The target is an HPt domain-containing protein from Pezizomycotina.

Target sequence: MDDDEEEREFSKSIVFGFFEQAEQTFEEMKEALDKSDLAALASLGHFLKGSSATLGLTKVKDSCERIQHFGQKKDESGTVDEPDAAVCLKRIRETLKEVKEQYQEVEGVLRKFYA

Starting antibody Fv, with heavy (HC) and light (LC) chains each numbered sequentially: VH: EVQLVESGGGLIQPGGSLRLSCAASGLTISKNAMSWVRQAPGKGLEWVSVISGSGDTYYADSVKGRFTISRDNSKNTLYLQMNSLRAEDTAVYYCARLGLILDSWGQGTLVTVSS VL: DIQMTQSPSSLSASVGDRVTITCQASQDISDYLNWYQQKPGKAPKLLIYDATSLQTGVPSRFSGSGSGTDFTFTISSLQPEDIATYYCQQLFSFPRTFGQGTRLEIK

Computed backbone of the complex, before any changes:
């Protein structure tokens, strides 16, 4: 993937674009939590799940999928209803903290790789 | 990697106006929440204003109605228009990306408001 | 506006000491609190986000704890390079206010 300078710069560009996208998405998730907007949170979770999956960031992807499910008023598996919106919001809040830590760990590793 | 370079500071009389600029490289102004933070000589940090990635703006009460944050996405540049300046506005002004988990800061530009 | 009150305003300690700085919010801010380090003549640097989470590259001697209104920042064993002013910042709501700062010096 990074066998020469041109390929390394292309992959670095994609990865650093993801870092900006992820930070923006986390800010939007916080705003949606402040507004108790479960639908927005499901959409944001789905969006970042796709981006994370494309880069093979399994922990981040799985956490974003859980946020998507909770925003859809489901349990973490996405197969059982959770009708209490307050419970869904609480679980999203906890999961958002986890995904930020998982993201920060991955970001640190990737920044060192491309340094 | 990320560089934020402020300019436009200087000496101005009370009641005057200044426009600060912050040129960014290594990050995209339109994709990040961008802030101005100031620090009076020998004093602590004071958050002044933010423009979100979506373009929403927020201000500290101390500057509301006098300062306007803006950006020019084609120039990747953040601005702070400061009107009706007062002595208590004397400070080093930092351009910053103050994300939930990422921070980037400029070197600061000094604004002195004095007769 | 949410007011952030840091204690102490300044602190003098010896290399190897455990250093503790506190930050109190005027209302519940959950865990939306960051800690920054600012060395003389330099811009601040984020050390801890979400009250307890260590930023990449920050030594493990730094830690944060608390939630709600009462937060603590700890340096477990002070090093000479830790001489700085430390700030808390709430990110719960706008304006995202800073504490007044704590200046840390070596005895």
């Amino acid at each position: 993937m990074d066998d020469d300078e041109e390929e390394r710069e292309f992959s670095k560009s994609i990865v650093f674009g993801f870092f900006e996208q992820a930070e923006q998405t986390f800010e939007e998730m916080k705003e949606a939590l402040d507004k108790s907007d479960l639908a927005a949170l499901a959409s944001l979770g789905h969006f970042l799940k796709g981006s994370s999956a494309t880069l093979g960031l399994t922990k981040v992807k799985d956490s974003c999928e859980r946020i998507q499910h909770f925003g859809q008023k489901k349990d973490e598996s996405g197969t059982v209803d959770e009708p209490d919106a307050a419970v869904c919001l609480k679980r999203i809040r906890e999961t958002l903290k986890e995904v930020k830590e998982q993201y920060q760990e991955v970001e640190g590793v990737l920044r060192k790789f491309y340094a | 990697e990320v560089q934020l370079v402020e300019s436009g500071g200087g000496l101005i009389q009370p009641g005057g106006s200044l426009r600060l600029s912050c040129a960014a490289s290594g990050l995209t102004i339109s994709k990040n929440a961008m802030s101005w933070v100031r620090q009076a000589p020998g004093k602590g940090l004071e958050w002044v204003s933010v423009i979100s990635g979506s373009g929403d703006t927020y201000y500290a009460d101390s500057v509301k109605g006098r300062f306007t944050i803006s950006r020019d996405n084609s120039k990747n540049t953040l601005y702070l228009q400061m009107n009706s300046l007062r002595a208590e506005d004397t400070a080093v002004y930092y351009c910053a990306r103050l994300g939930l988990i990422l921070d980037s800061w400029g070197q600061g530009t000094l604004v002195t408001v004095s007769s | 506006d949410i007011q952030m009150t840091q204690s102490p305003s300044s602190l003098s300690a010896s290399v190897g000491d455990r250093v503790t700085i506190t930050c109190q919010a005027s209302q519940d801010i959950s865990d939306y609190l960051n800690w920054y380090q600012q060395k003389p003549g330099k811009a601040p640097k984020l050390l801890i986000y979400d009250a307890t989470s260590l930023q990449t590259g920050v030594p493990s001697r730094f830690s944060g704890s608390g939630s709600g209104t009462d937060f603590t920042f700890t340096i477990s064993s002070l090093q000479p390079e830790d001489i700085a002013t430390y700030y808390c910042q709430q990110l719960f709501s706008f304006p995202r206010t800073f504490g007044q700062g704590t200046r840390l010096e070596i005895k």

All structures and binding effects described here are computed, and none has been measured.

The first round pairs HC T28N with HC L102G. Thr28, in CDR-H1, hydrogen-bonds to target Glu20, and Leu102, in CDR-H3, rests against target Glu23. Predicted binding is weaker, so the starting design remains the parent. No reliable pose emerges, and neither swap can be blamed individually.

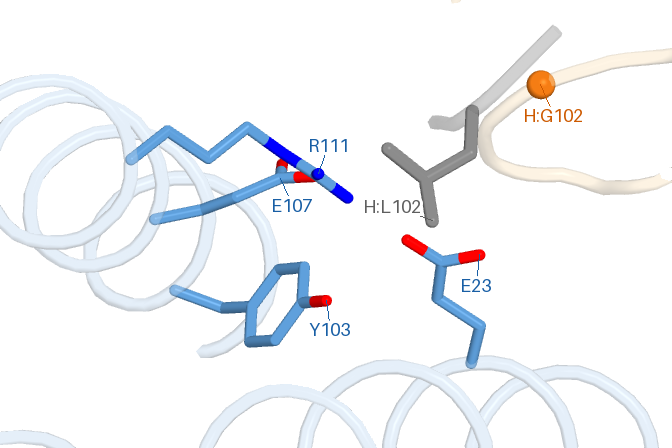
HC L102G, with the old side chain gray, the new one orange, and target Glu23, Tyr103, Glu107 and Arg111 blue. Only one of the repeated predictions is pictured each time, with dashes for its possible hydrogen bonds; the description keeps to bonds found in a majority of the models.

Round two combines HC L98A, G99S and I101T with LC F92Y. Leu98 and Gly99 graze target Glu27, Ile101 packs against target Phe26, Lys100 and Tyr103, and the Phe92 backbone hydrogen-bonds to target Lys30. The set is predicted to impair binding and is dropped. The pose is uncertain, though a smaller, polar residue at HC 101 may sacrifice hydrophobic packing.

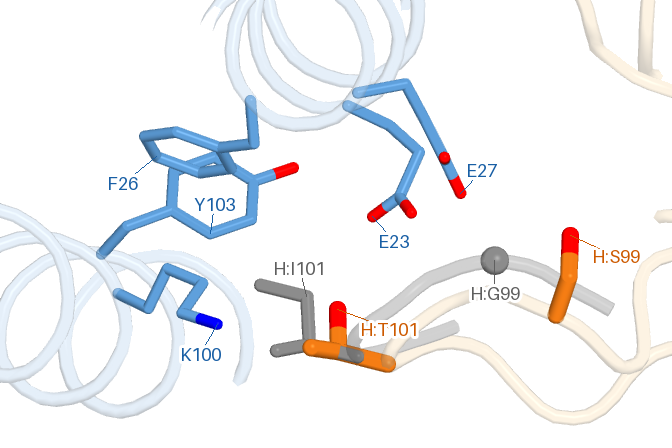
HC I101T and G99S, overlaid on the parent's pose, near target Phe26, Glu27 and Tyr103.

LC D31E lengthens a CDR-L1 side chain that forms a salt bridge with target Lys97. Predicted affinity falls, and Asp31 stays. The variant cannot be placed reliably, but with charge conserved, length is the likely problem.

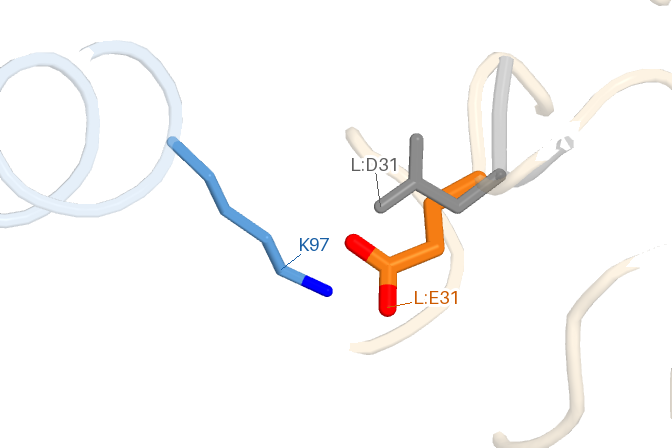
LC D31E, overlaid on the parent's pose, beside target Lys97.

Next door, LC S30I replaces a serine that only brushes target Arg93. The swap is predicted to be beneficial and enters the parent. Ile30 lies against Arg93, probably exploiting the aliphatic part of its side chain, while HC Lys31 gains contact with target Gln24.

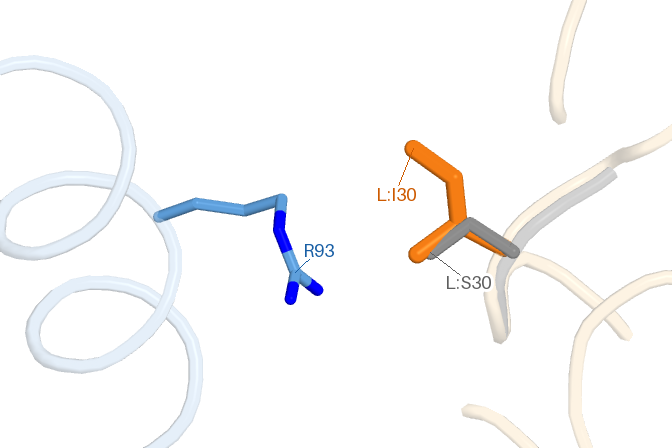
LC S30I beside target Arg93.

Round five makes HC L100I and L102R. Leu100 contacts target Phe26, Glu27 and Lys30, with a backbone hydrogen bond to Glu23, on which Leu102 also rests. Predicted binding is much stronger, and both swaps are kept. Ile100 packs against target Phe26, Lys30 and Lys100, its backbone now bonding to Glu27 and Lys100. Arg102 forms salt bridges with target Glu23 and Glu107. Charge complementarity and a reseated loop plausibly both help, but their shares are unresolved.

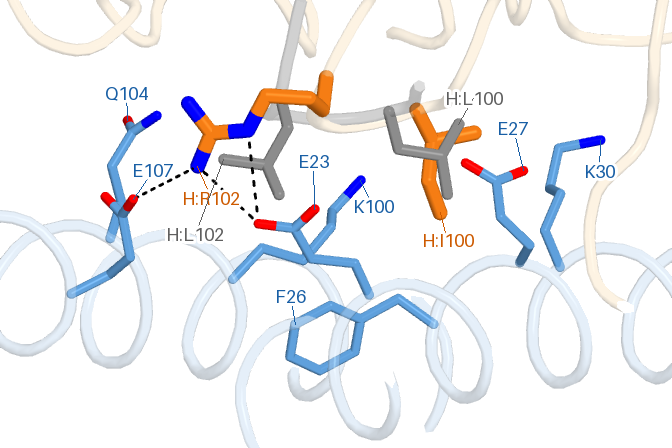
HC L100I and L102R among target Glu23, Phe26, Glu27, Lys100 and Glu107.

LC P95V alters a CDR-L3 proline with no stable target contact. It is predicted to improve binding and is carried forward. Val95 makes no stable contact either, but HC Thr28 now hydrogen-bonds to target Gln24, and the HC Ser54 backbone to target Glu31. Removing the proline's constraint may let the Fv settle differently.

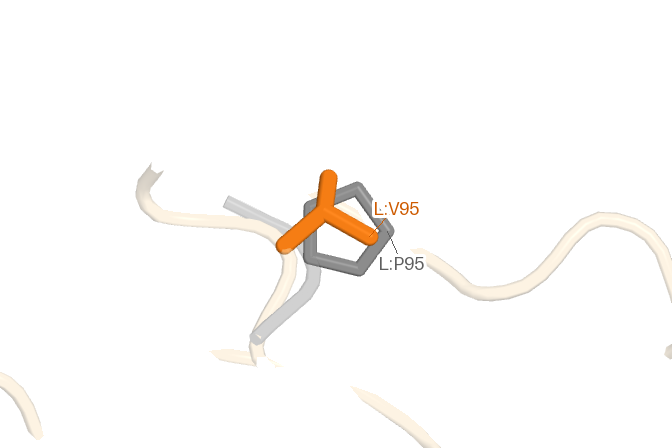
LC P95V, with no target residue close enough to draw.

HC M34L changes a CDR-H1 residue that also lacks steady contact with the target. The swap is predicted to be neutral, and Met34 is retained. Leucine, similarly hydrophobic, adds nothing to the interface.

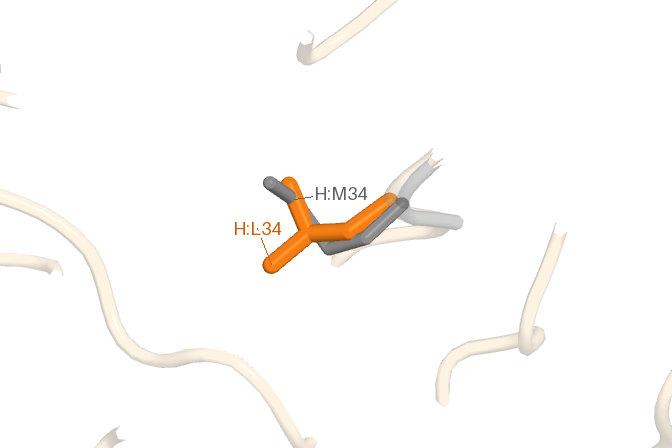
HC M34L, with no target residue nearby.

In CDR-L2, LC Q55H replaces a glutamine hydrogen-bonded to target Gln104. Predicted affinity falls, leaving the parent unchanged. Histidine scarcely reaches Gln104, perhaps because its ring is less adaptable than a flexible amide. The bonds from HC Thr28 and Ser54 to target Gln24 and Glu31 also disappear.

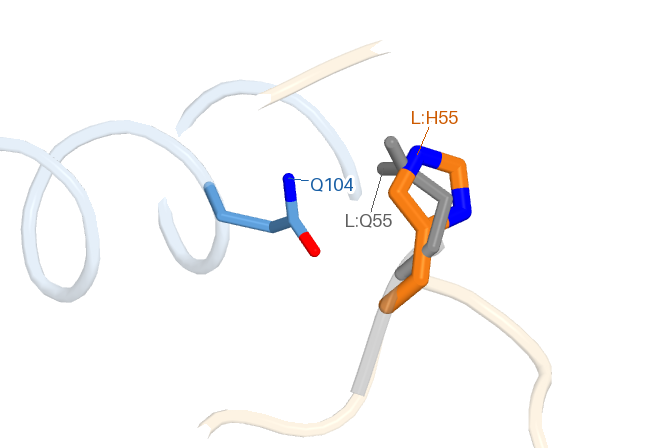
LC Q55H beside target Gln104.

HC I101Y enlarges the residue lying against target Phe26, Lys100, Tyr103 and Gln104. Predicted binding is essentially unchanged, and the swap is not adopted. Tyrosine keeps those partners, adds target Glu23 and hydrogen-bonds to Glu107. Target Gln104, meanwhile, trades its bond with LC Gln55 for one with the LC Leu54 backbone, so gains and losses may cancel.

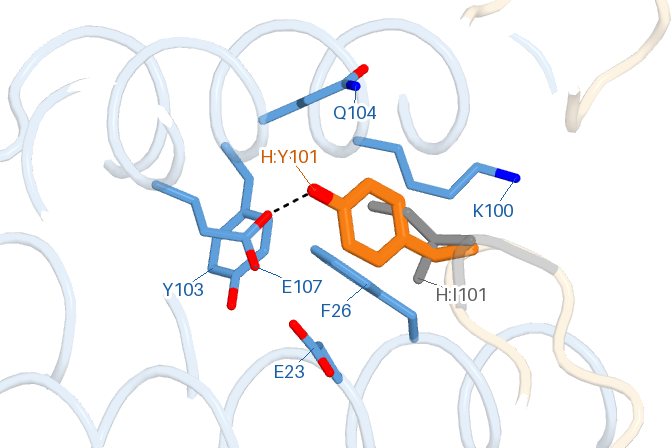
HC I101Y among target Glu23, Phe26, Tyr103 and Glu107.

Round ten couples HC I101Y, at that same patch, with LC D31E, at the salt bridge to target Lys97. The pair is predicted to be strongly deleterious and is discarded. The bridge survives, but Tyr101 misses target Phe26 and HC Thr28 loses target Gln24. Since I101Y alone is neutral, suspicion falls on the longer acid, which may shift the Fv.

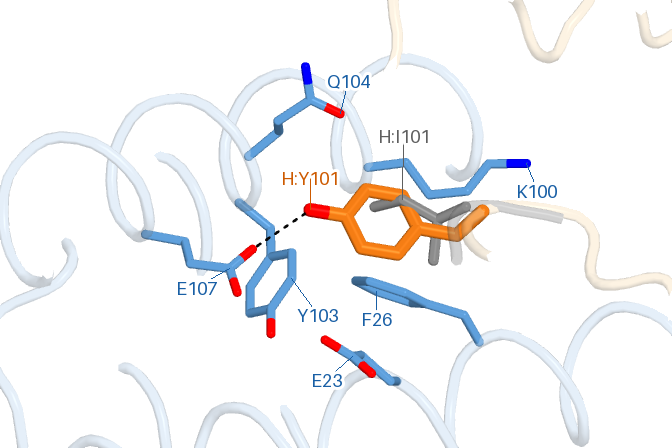
HC I101Y near target Phe26, Lys100, Tyr103 and Glu107.

HC T28N is then tried alone, where threonine bonds to target Gln24 through both side chain and backbone. Predicted affinity holds about level, and Thr28 stays. Asparagine only skims target Glu20 and Gln24, suggesting that those hydrogen bonds contribute little.

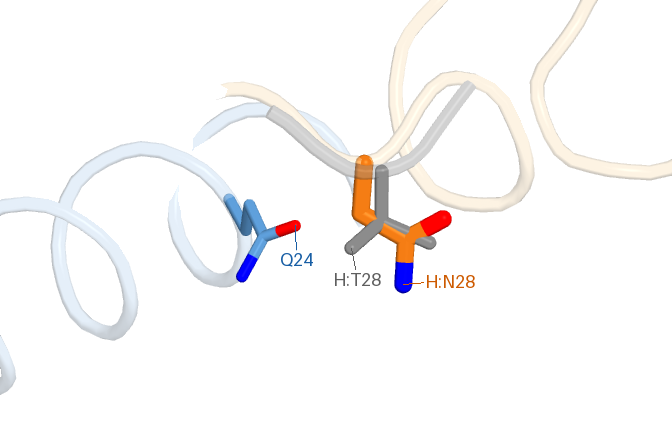
HC T28N beside target Gln24.

Round twelve joins HC T28N to the reversions HC I100L, HC R102L and LC I30S. The outgoing residues engage target Gln24, the Phe26 patch, the Glu23/Glu107 pair and Arg93, respectively. Predicted binding is far weaker, and the parent stands. The Fv adopts a different pose, with Leu100 against target Thr25, Leu44 and Phe47, and Leu102 against target Glu28 and Glu31. The reverted positions probably anchor the parent's pose collectively.

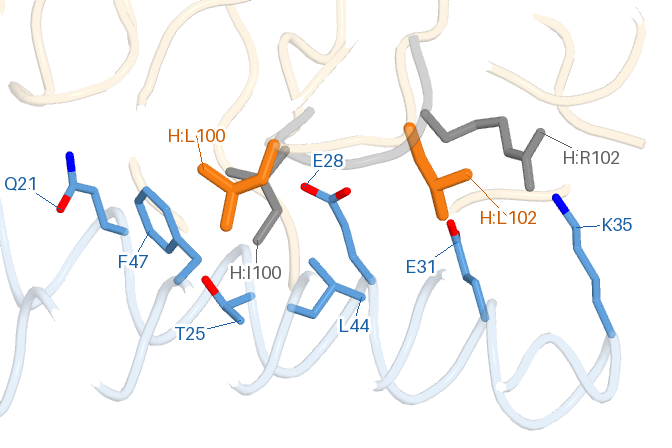
HC I100L and R102L, with the parent overlaid on the new pose, near target Thr25, Glu28, Leu44 and Phe47.

The next round combines HC A33S and I101Y with LC S53T and F92E. Ala33 has no steady partner, Ile101 covers the target's Phe26 patch, Ser53 hydrogen-bonds to target Glu101, and the Phe92 backbone bonds to target Lys30. Predicted affinity rises, making this the parent. Tyr101 spreads across target Glu23 and Glu107, hydrogen-bonding to the latter. Ser33 grazes target Glu31, Thr53 loses the Glu101 bond, and Glu92 keeps the backbone bond, perhaps also benefiting from Lys30's positive charge. Tyrosine alone is neutral, so the gain seems to need at least one of the accompanying swaps.

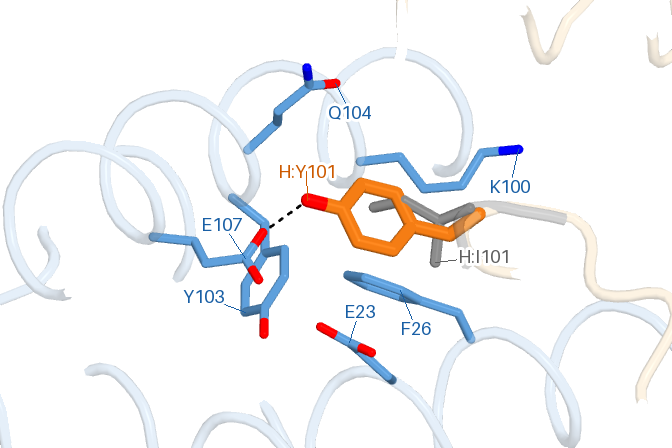
HC I101Y amid target Glu23, Phe26, Lys100, Tyr103, Gln104 and Glu107.

LC D50R reverses the charge of a CDR-L2 residue that lies against target Lys97 and forms a salt bridge with target Lys100. It is predicted to impair binding severely, and Asp50 is kept. No dependable pose results, but repulsion between arginine and these lysines is a likely cause.

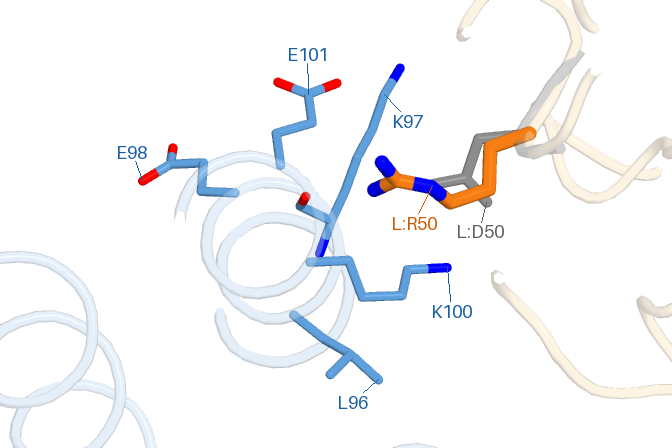
LC D50R, overlaid on the parent's pose, near target Lys97 and Lys100.

HC G26D and D56T come together in round fifteen. Gly26 lightly touches target Glu20, while Asp56, in CDR-H2, sits near target Glu31 and pairs with Lys35. Predicted affinity falls sharply, and neither is kept. The pose is unresolved; placing an acid near Glu20 and removing the partner of Lys35 could each be costly.

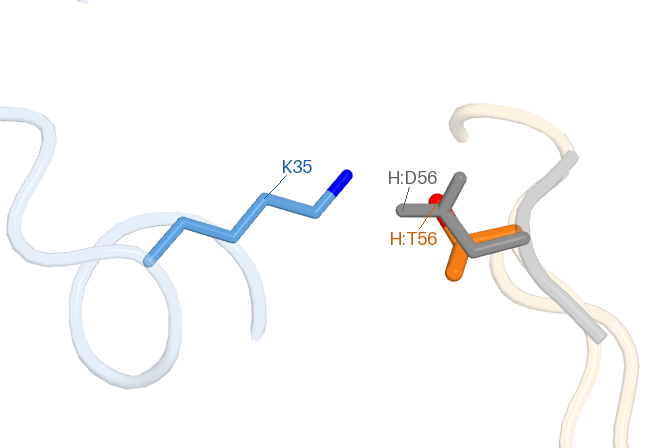
HC D56T, overlaid on the parent's pose, beside target Lys35.

HC N32T and G99H replace residues that just reach target Glu27, with Asn32 also brushing Gln24. Predicted binding is much weaker, so the parent is retained. Thr32 remains peripheral, and His99 packs against and hydrogen-bonds to Glu27. However, HC Ile100 loses target Phe26 and its backbone bond to Lys100. Bulk in place of glycine may displace the loop, although the swaps are not tested separately.

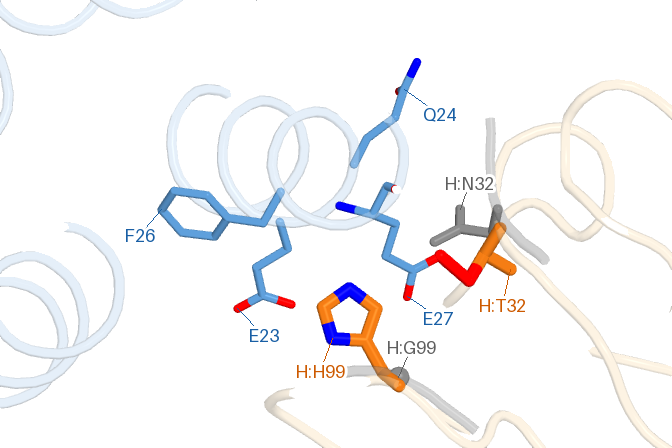
HC G99H and N32T near target Gln24, Phe26 and Glu27.

Round seventeen makes HC Y101R and LC S93Q. Tyr101 spans the target's Phe26 and Tyr103 patch, whereas Ser93 grazes target Lys30. The combination is predicted to be highly deleterious and is rejected. Gln93 remains marginal. Arg101 forms salt bridges with target Glu23 and Glu107 but loses Phe26 and Gln104, and the CDR-H2 backbone bonds to target Glu31 vanish. Extra charge probably cannot replace the lost packing, though S93Q may contribute.

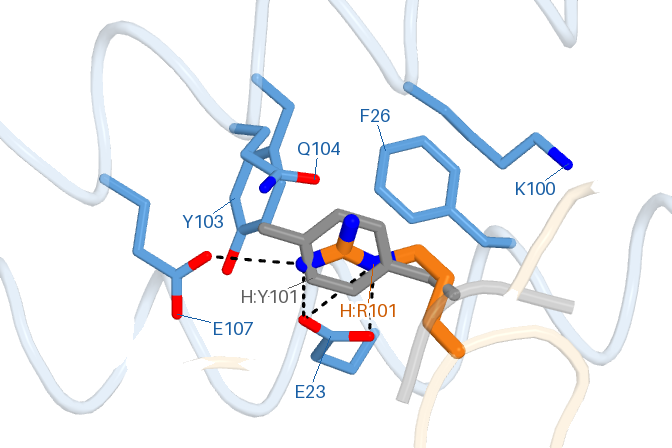
HC Y101R among target Glu23, Phe26, Tyr103 and Glu107.

The best design is the parent from round thirteen, carrying HC A33S, L100I, I101Y and L102R with LC S30I, S53T, F92E and P95V. Its interface is modelled confidently, and its predicted binding is far stronger than that of the starting design.

Its sequence is: VH: EVQLVESGGGLIQPGGSLRLSCAASGLTISKNSMSWVRQAPGKGLEWVSVISGSGDTYYADSVKGRFTISRDNSKNTLYLQMNSLRAEDTAVYYCARLGIYRDSWGQGTLVTVSS VL: DIQMTQSPSSLSASVGDRVTITCQASQDIIDYLNWYQQKPGKAPKLLIYDATTLQTGVPSRFSGSGSGTDFTFTISSLQPEDIATYYCQQLESFVRTFGQGTRLEIK

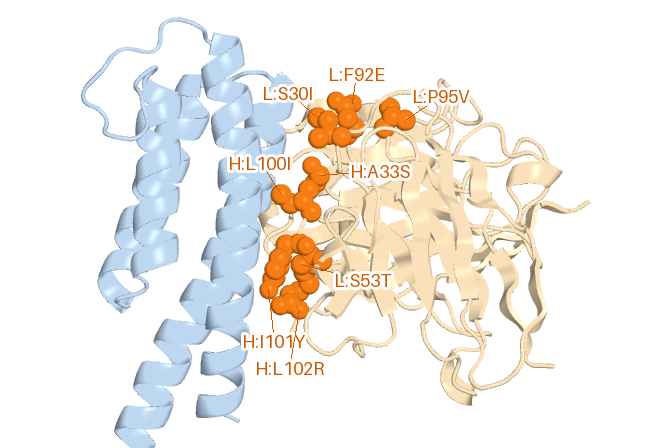
The final complex, with the target pale blue, the binder pale orange and side chains that differ from the start as orange spheres.

Against this target, the predictions favor a CDR-H3 that covers the surface around Phe26, Lys100 and Tyr103, with isoleucine at HC 100 and isoleucine or tyrosine at HC 101. Beside them, arginine at HC 102 complements target Glu23 and Glu107. The target's lysines are matched by aspartates: LC 31 for Lys97, LC 50 for Lys100 and HC 56 for Lys35. A hydrophobic residue at LC 30 suits target Arg93, glutamine is preferred to histidine at LC 55 near target Gln104, and valine at LC 95 appears to help indirectly.

The predictions disfavor lengthening LC Asp31 or reversing the charge at LC 50. Less certainly, because these swaps come in combinations, they argue against enlarging HC Gly99, removing the acid at HC 56, or placing threonine or arginine at HC 101. New hydrogen bonds and salt bridges are not expected to help when they come at the cost of the central packing.